The site poses a problem of mixed chemistry: its strands carry greasy side chains interspersed with arginines, aspartates and glutamines, so a binder must cover hydrophobic surface without stranding polar groups. The target is a DUF3850 domain-containing protein from Ruminococcus, and the binder is a nanobody. Every structure here is modelled, and every verdict on binding is a prediction drawn from the modelled interface rather than a measurement.

Target: MLHDLKIAPEWFETVISGIKTFEVRREDDKVFHPNDVLQLREFDGKKYTGRQCIADVRFVLRGEYCRDGYCIMSIVVRDRADRALDIKPCPFCPEGKGKLEKTGNLIYVKCDTCGATGTCVAIAENYCANDAAIELWNRRSNK

Starting nanobody: DVQLVESGGGLVQPGGSLRLSCAASESSLSLYTVAWYRQGPGEQRELVAVILRDGEAEYADSVKGRFTISRDNAKNMVYLLMSNLRPEDTAVYYCNRNSGGPWGQGTQVTVSS

Modelled complex:
């Protein structure tokens, strides 16, 4: 089953970094099972920030070690969400737009007008190559 | 620069089918997890389906077995094929990468006899 859940920013960071491999949730209107899928959407108390991740539920602990109505889930992050970073204009042709592209296992930003590219980033498990490629493109001289 | 454009909605009879489309002009959708959401009248937006970057798909229980999310990387499109439609599927449908916005205008699906 696919569940859409909110997660606070500090806990989101610990989940996507791999430090926090579990979720504690109340089972009022939702019941969690092994092999369920979680969409964890970062929510700062007022709005969704635009970050999310997809995690698989591997194990569910219930009973005397949990507060009544709660469970503890073991989770594994399957897909890390981007931070929805803006891609800055091309530094060589201001009218050109940078676009995120993939060639084989490499992700990079490329200008749609002059063809300039940012640093290529290899796709890897537990790493957001999209964010890294955009950050490297957005890096600018302070001259 | 990541606003997605939804299309393909309409009026359909119960048991009918529709295919919704999600287009991006600026970035390759294959680089993102893309999701379809829907919002019925007076309701909160709810997650319907998600397609991961590797092409794996997951569905809400209410639509599993009836809806299929897919992507066509050559056309830079994500689709939601809706089959065996029911009146409770009536909603505005949105596609989004990273769920946080910006949201498009959506596409209205109305299932009515």
């Amino acid at each position: 089953m696919l569940h859409d859940l909110k997660i606070a920013p500090e806990w989101f960071e610990t989940v996507i970094s791999g430090i926090k491999t579990f979720e504690v949730r109340r089972e009022d209107d939702k019941v969690f099972h092994p092999n369920d899928v979680l969409q964890l959407r970062e929510f700062d108390g007022k709005k969704y920030t635009g970050r999310q991740c997809i995690a698989d539920v591997r194990f569910v602990l219930r009973g005397e070690y949990c507060r009544d109505g709660y469970c503890i889930m073991s989770i594994v992050v399957r897909d890390r969400a981007d931070r929805a970073l803006d891609i800055k204009p091309c530094p060589f042709c201001p009218e050109g737009k940078g676009k995120l592209e993939k060639t084989g296992n490499l992700i990079y930003v490329k200008c749609d007008t002059c063809g300039a590219t940012g640093t290529c980033v290899a796709i890897a498990e537990n790493y957001c190559a999209n964010d890294a490629a955009i950050e490297l493109w957005n890096r600018r001289s302070n001259k | 620069d990541v606003q997605l454009v939804e299309s393909g909605g309409g009026l359909v009879q119960p048991g009918g089918s529709l295919r919704l489309s999600c287009a991006a002009s600026e970035s390759s959708l294959s680089l993102y997890t893309v999701a379809w959401y829907r919002q019925g009248p007076g309701e909160q937006r709810e997650l319907v389906a998600v397609i991961l970057r590797d092409g794996e798909a997951e569905y809400a229980d209410s639509v599993k077995g009836r809806f299929t999310i897919s992507r066509d990387n050559a056309k830079n499109m994500v689709y939601l094929l809706m089959s065996n439609l029911r009146p409770e599927d009536t909603a505005v449908y949105y596609c989004n990468r990273n769920s946080g916005g910006p949201w498009g205008q959506g596409t209205q699906v109305t299932v009515s006899s």

Numbering runs sequentially along each chain, not by an antibody scheme. Target residues are labelled as such, and all others belong to the binder.

The first mutant is L31F/L52F/R53G. In CDR1, L31 rests against target L100, E101, K102 and I107. In CDR2, L52 lies on target I54, R78 and D79, while R53 forms a salt bridge to target D79 and a hydrogen bond to the backbone of target R80. The combination is a large predicted loss for binding. No reliable pose emerges, so neither added bulk nor the missing arginine can be singled out, and the start remains the running best.

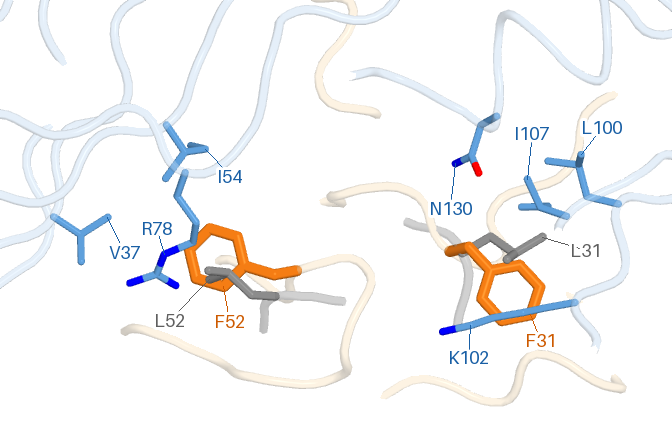
L31F and L52F near target I54, R78, L100 and I107, with old side chains gray, new ones orange and target residues blue. Each close-up shows one of several predicted models, with close polar atoms joined by dashes; the description keeps to bonds found in a majority of the models.

Next comes E58R, at a CDR2 glutamate that touches target L2 and V37 and pairs with target R78. The computed outcome is essentially no change, and the swap is not kept. The arginine retains both hydrophobic contacts, and in a shifted pose D54 pairs with target R78, which may offset the lost salt bridge.

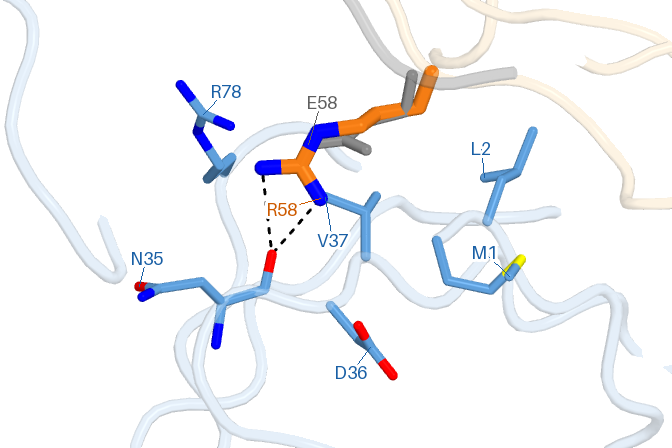
E58R beside target L2, V37 and R78.

L31G/Y59V/N98A removes the leucine lying against target L100 and I107, and alters Y59, which grazes target L2, and CDR3's N98, which skims target G50 through Q52 and A84. Relative to the running best, the predicted interaction is weaker. The pose moves, and A98 gains a backbone hydrogen bond to target Q52, but G31 only brushes target R83 through L85. Lost leucine packing is one possible cost, though it is not isolated.

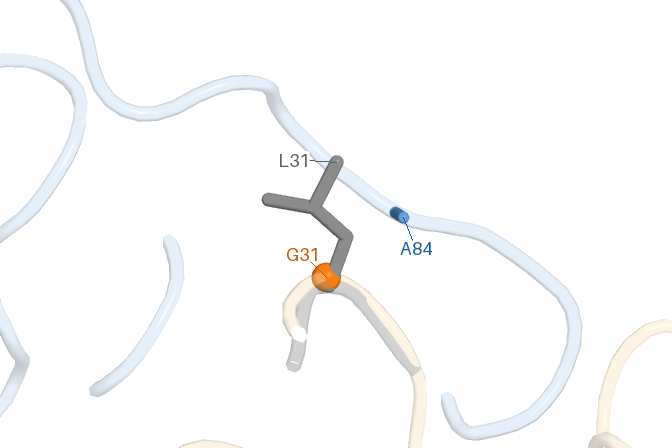
L31G near target A84, with the old binder laid onto the new pose.

L52F/E56R/N98P changes the leucine over target I54, a CDR2 glutamate paired with target R78, and the loosely engaged N98. The model calls it probably a worse binder. In the shifted pose, F52 reaches target V37 but leaves target D79, and P98 meets target Q52 and I54. R56 pairs with target D56 yet sits close to target R78, where repulsion may contribute to the decline.

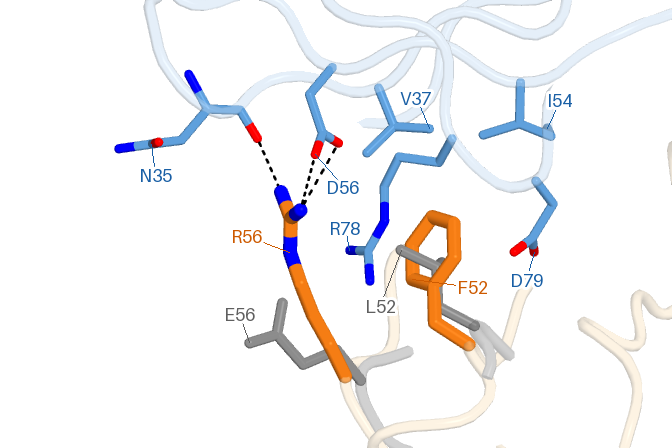
L52F and E56R among target V37, I54, D56, R78 and D79.

L52Q/R97L makes the contact with target I54 polar and replaces a CDR3 arginine that just reaches target D82. The pair is a large computed loss for binding. The model cannot settle on a pose. Glutamine may suit the hydrophobic contact poorly, but either swap could be responsible.

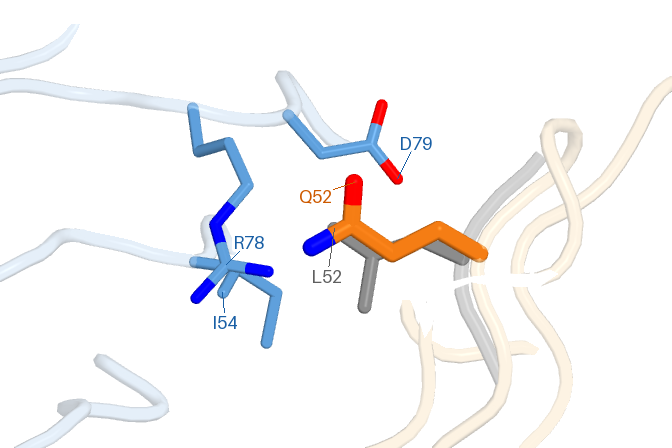
L52Q near target I54, R78 and D79, with the variant laid onto the earlier pose.

The binder next receives T33Q/E56Q, where CDR1's T33 hydrogen-bonds to target D79 and E56 pairs with target R78. The predicted outcome is a steep decline. There is no trustworthy pose to inspect; disturbing two polar links at once is a plausible cause.

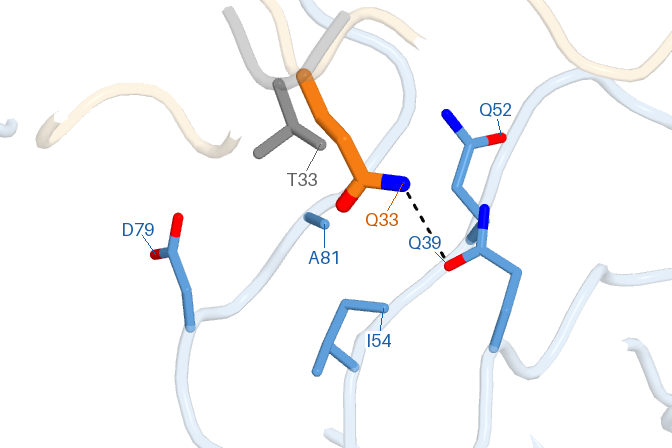
T33Q near target Q52, I54, D79 and A81.

E26T/S27L/R53Y alters two CDR1 residues, E26 grazing target K99 and S27 without a lasting contact, along with the arginine that grips target D79 and R80. Against the running best, the modelled interaction is far weaker. Placement is again uncertain. Both mutants lacking R53 fare badly, suggesting that its charge matters, although each carries other swaps.

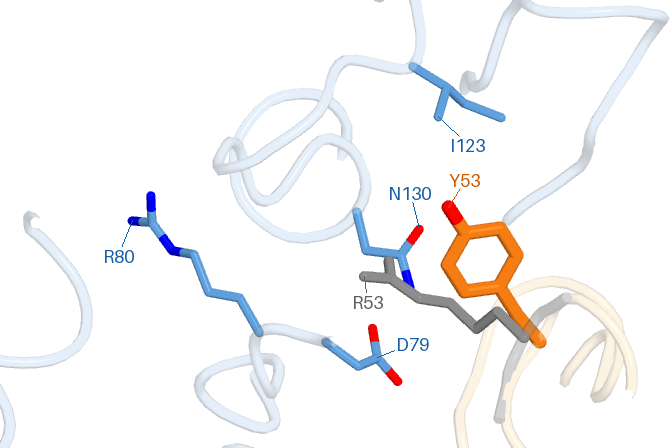
R53Y near target D79, R80 and N130, with the variant laid onto the earlier pose.

T33F replaces only the threonine that hydrogen-bonds to target D79. By prediction it is probably a better binder, and it becomes the running best. The ring spreads across target Q52, I54, D79, R80 and A81, and Y59 gains a backbone hydrogen bond with target L2. Even polar residues offer nonpolar carbon along their stems, and covering that surface apparently outweighs the threonine's hydrogen bond.

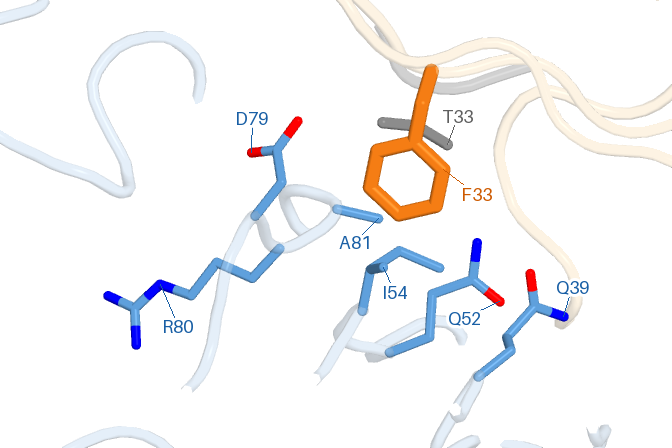
T33F against target Q52, I54, D79, R80 and A81.

S28D adds charge at a CDR1 serine that brushes target L100. It is predicted to be binding-neutral and is not kept. The aspartate finds no steady partner, consistent with a peripheral position, and R53 loses a salt bridge to target D82 at no evident cost.

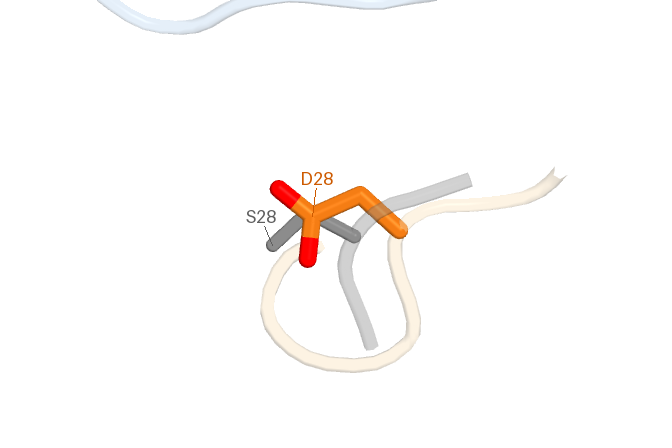
S28D, with no target residue close enough to draw.

In Y59L/R97Y, the tyrosine being replaced has its backbone bonded to target L2, and the arginine lightly touches target Q52. The computed outcome is an improvement, and both swaps join T33F in the running best. The pose shifts: L59 only grazes target L2, Y97 makes a backbone hydrogen bond to target Q52, F33 extends to target C53, and R53 engages target D79 more closely. Meanwhile L31 leaves target L100 and K102. Better seating on the strands may explain the gain, but neither swap can claim it alone.

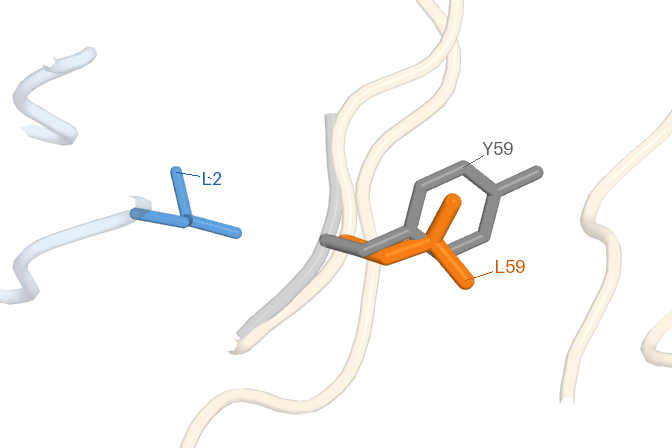
Y59L beside target L2, with the old binder laid onto the new pose.

F33I/D54P/S99I replaces the broadly engaged ring, a CDR2 aspartate that pairs with target R78 and touches target I107 and N130, and a CDR3 serine whose backbone bonds to target R41. The predicted interaction is much weaker than for the running best. With the pose altered, I33 reaches only target I54 and R80, P54 has no stable contact, and I99 lies against target R41 and Y48 without the hydrogen bond. Reduced coverage and lost polar links could both contribute.

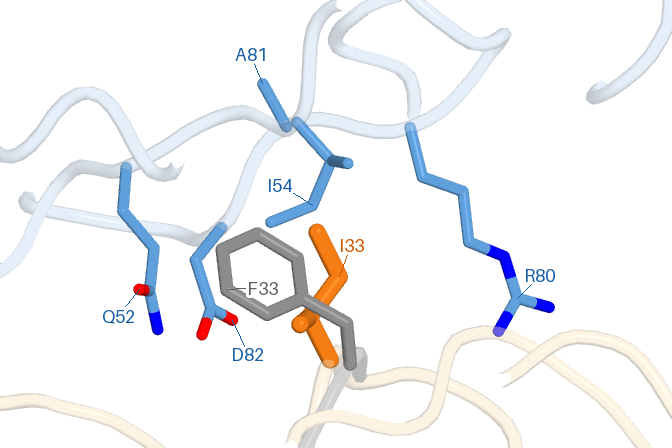
F33I near target Q52, I54, R80 and A81, with the old binder laid onto the new pose.

A35G removes a methyl group from a residue that scarcely reaches target Q39. The model reads it as probably a neutral change, and it is not carried forward. Glycine makes no steady contact, so the original touch seems to matter little.

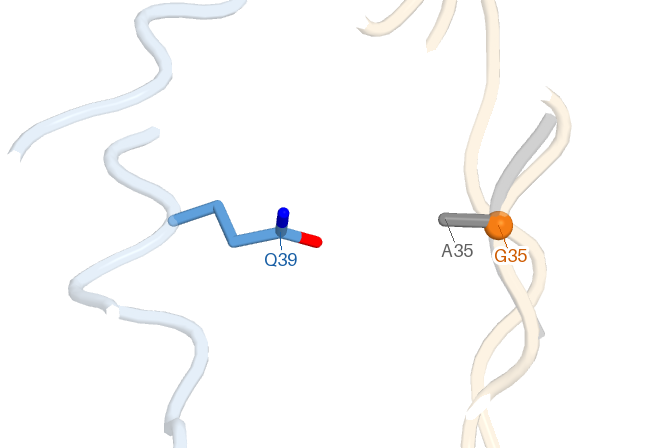
A35G near target Q39.

L31I moves the branch point of a leucine that now only skims target D86. It is a predicted loss for binding. Isoleucine reaches target L100 and makes a backbone hydrogen bond to target N130, so the contacts do not explain the result.

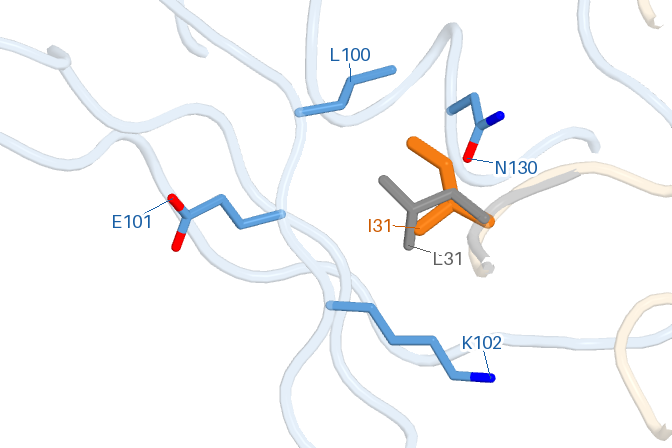
L31I near target L100, K102 and N130, with the old binder laid onto the new pose.

F33T/L59Y restores two starting residues, replacing the ring over target Q52 through I54 and D79 through A81, and the leucine grazing target L2. The modelled outcome is a sharp decline. T33 offers only its hydrogen bond to target D79, Y59 remains marginal, and R53 loses a salt bridge to target D131. Given the earlier result for T33F alone, losing the ring is the likelier cause.

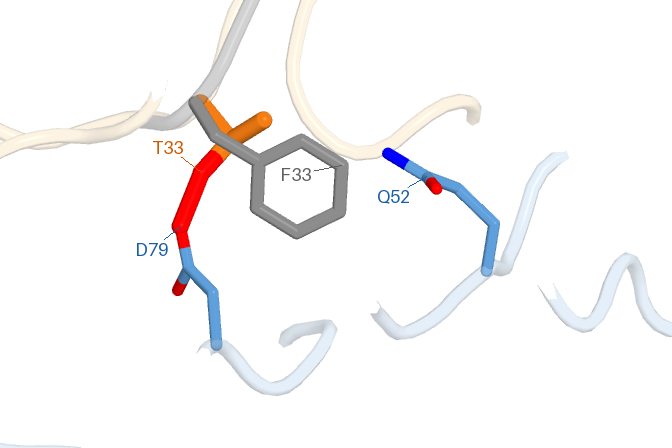
F33T beside target Q52 and D79, with the old binder laid onto the new pose.

G100Y puts a ring on a CDR3 glycine that brushes target Y48, T49 and G50. Compared with the running best, the expected interaction is weaker. The tyrosine does settle against target T49 and G50, so added contact is not enough; the loop may need glycine's backbone freedom.

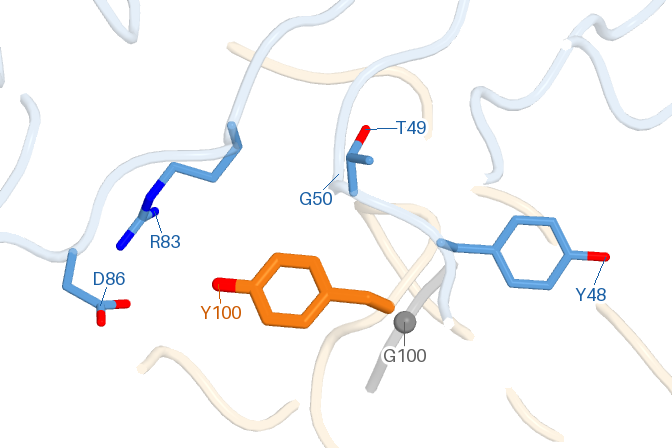
G100Y by target Y48, T49 and G50, with the old binder laid onto the new pose.

S28D/D54N/G101K changes two residues without steady contacts and neutralizes the aspartate that pairs with target R78 and touches target I107 and N130. The prediction is probably a better binder, and all three swaps enter the running best. D28 and K101 remain unengaged, while N54 rests on target L100. E56 takes up the salt bridge to target R78, and S99 gains a hydrogen bond to target Q52 and contact with target Y48. These rearrangements may account for the gain, but no swap is isolated in this background.

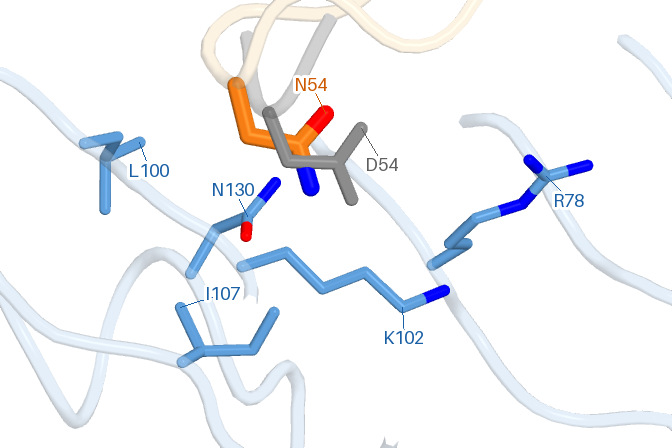
D54N among target R78, L100, K102, I107 and N130.

The best design overall is therefore S28D/T33F/D54N/Y59L/R97Y/G101K, predicted to bind far better than the start, with a confidently modelled interface.

Final nanobody: DVQLVESGGGLVQPGGSLRLSCAASESDLSLYFVAWYRQGPGEQRELVAVILRNGEAELADSVKGRFTISRDNAKNMVYLLMSNLRPEDTAVYYCNYNSGKPWGQGTQVTVSS

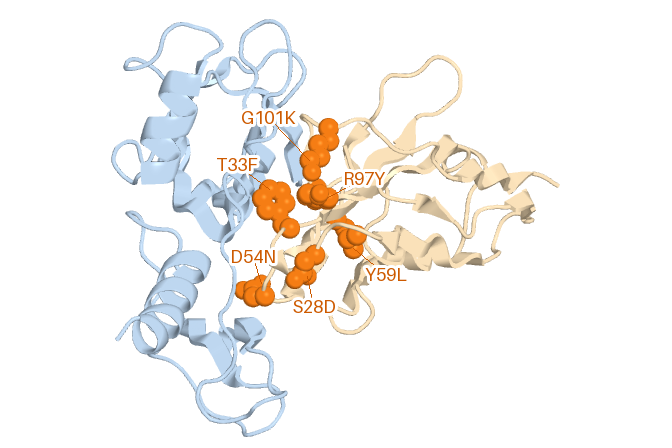
The final complex, with the target pale blue, the binder pale orange and side chains differing from the start as orange spheres.

For this target, the predictions most clearly favor a broad aromatic side chain at binder position 33, covering target Q52 through I54 and D79 through A81. Around it, the favored model keeps aliphatic L47, V50 and L52 over target L2 and I54. Its charges are complementary: R53 meets target D79 and D131, while E56 and E58 meet target R78, although E58 tolerated reversal in the starting design and position 54 need not be acidic. Y37, the backbone of Y97 and the small, polar S99 supply hydrogen bonds to target Q39, Q52 and R41.

The predictions disfavor isoleucine at 31 and tyrosine at 100, despite their extra contacts. With less certainty, because the swaps came in groups, they also argue against smaller or polar residues at 33, phenylalanine or glutamine at 52, losing the arginine at 53, and removing or reversing the negative charge at 56.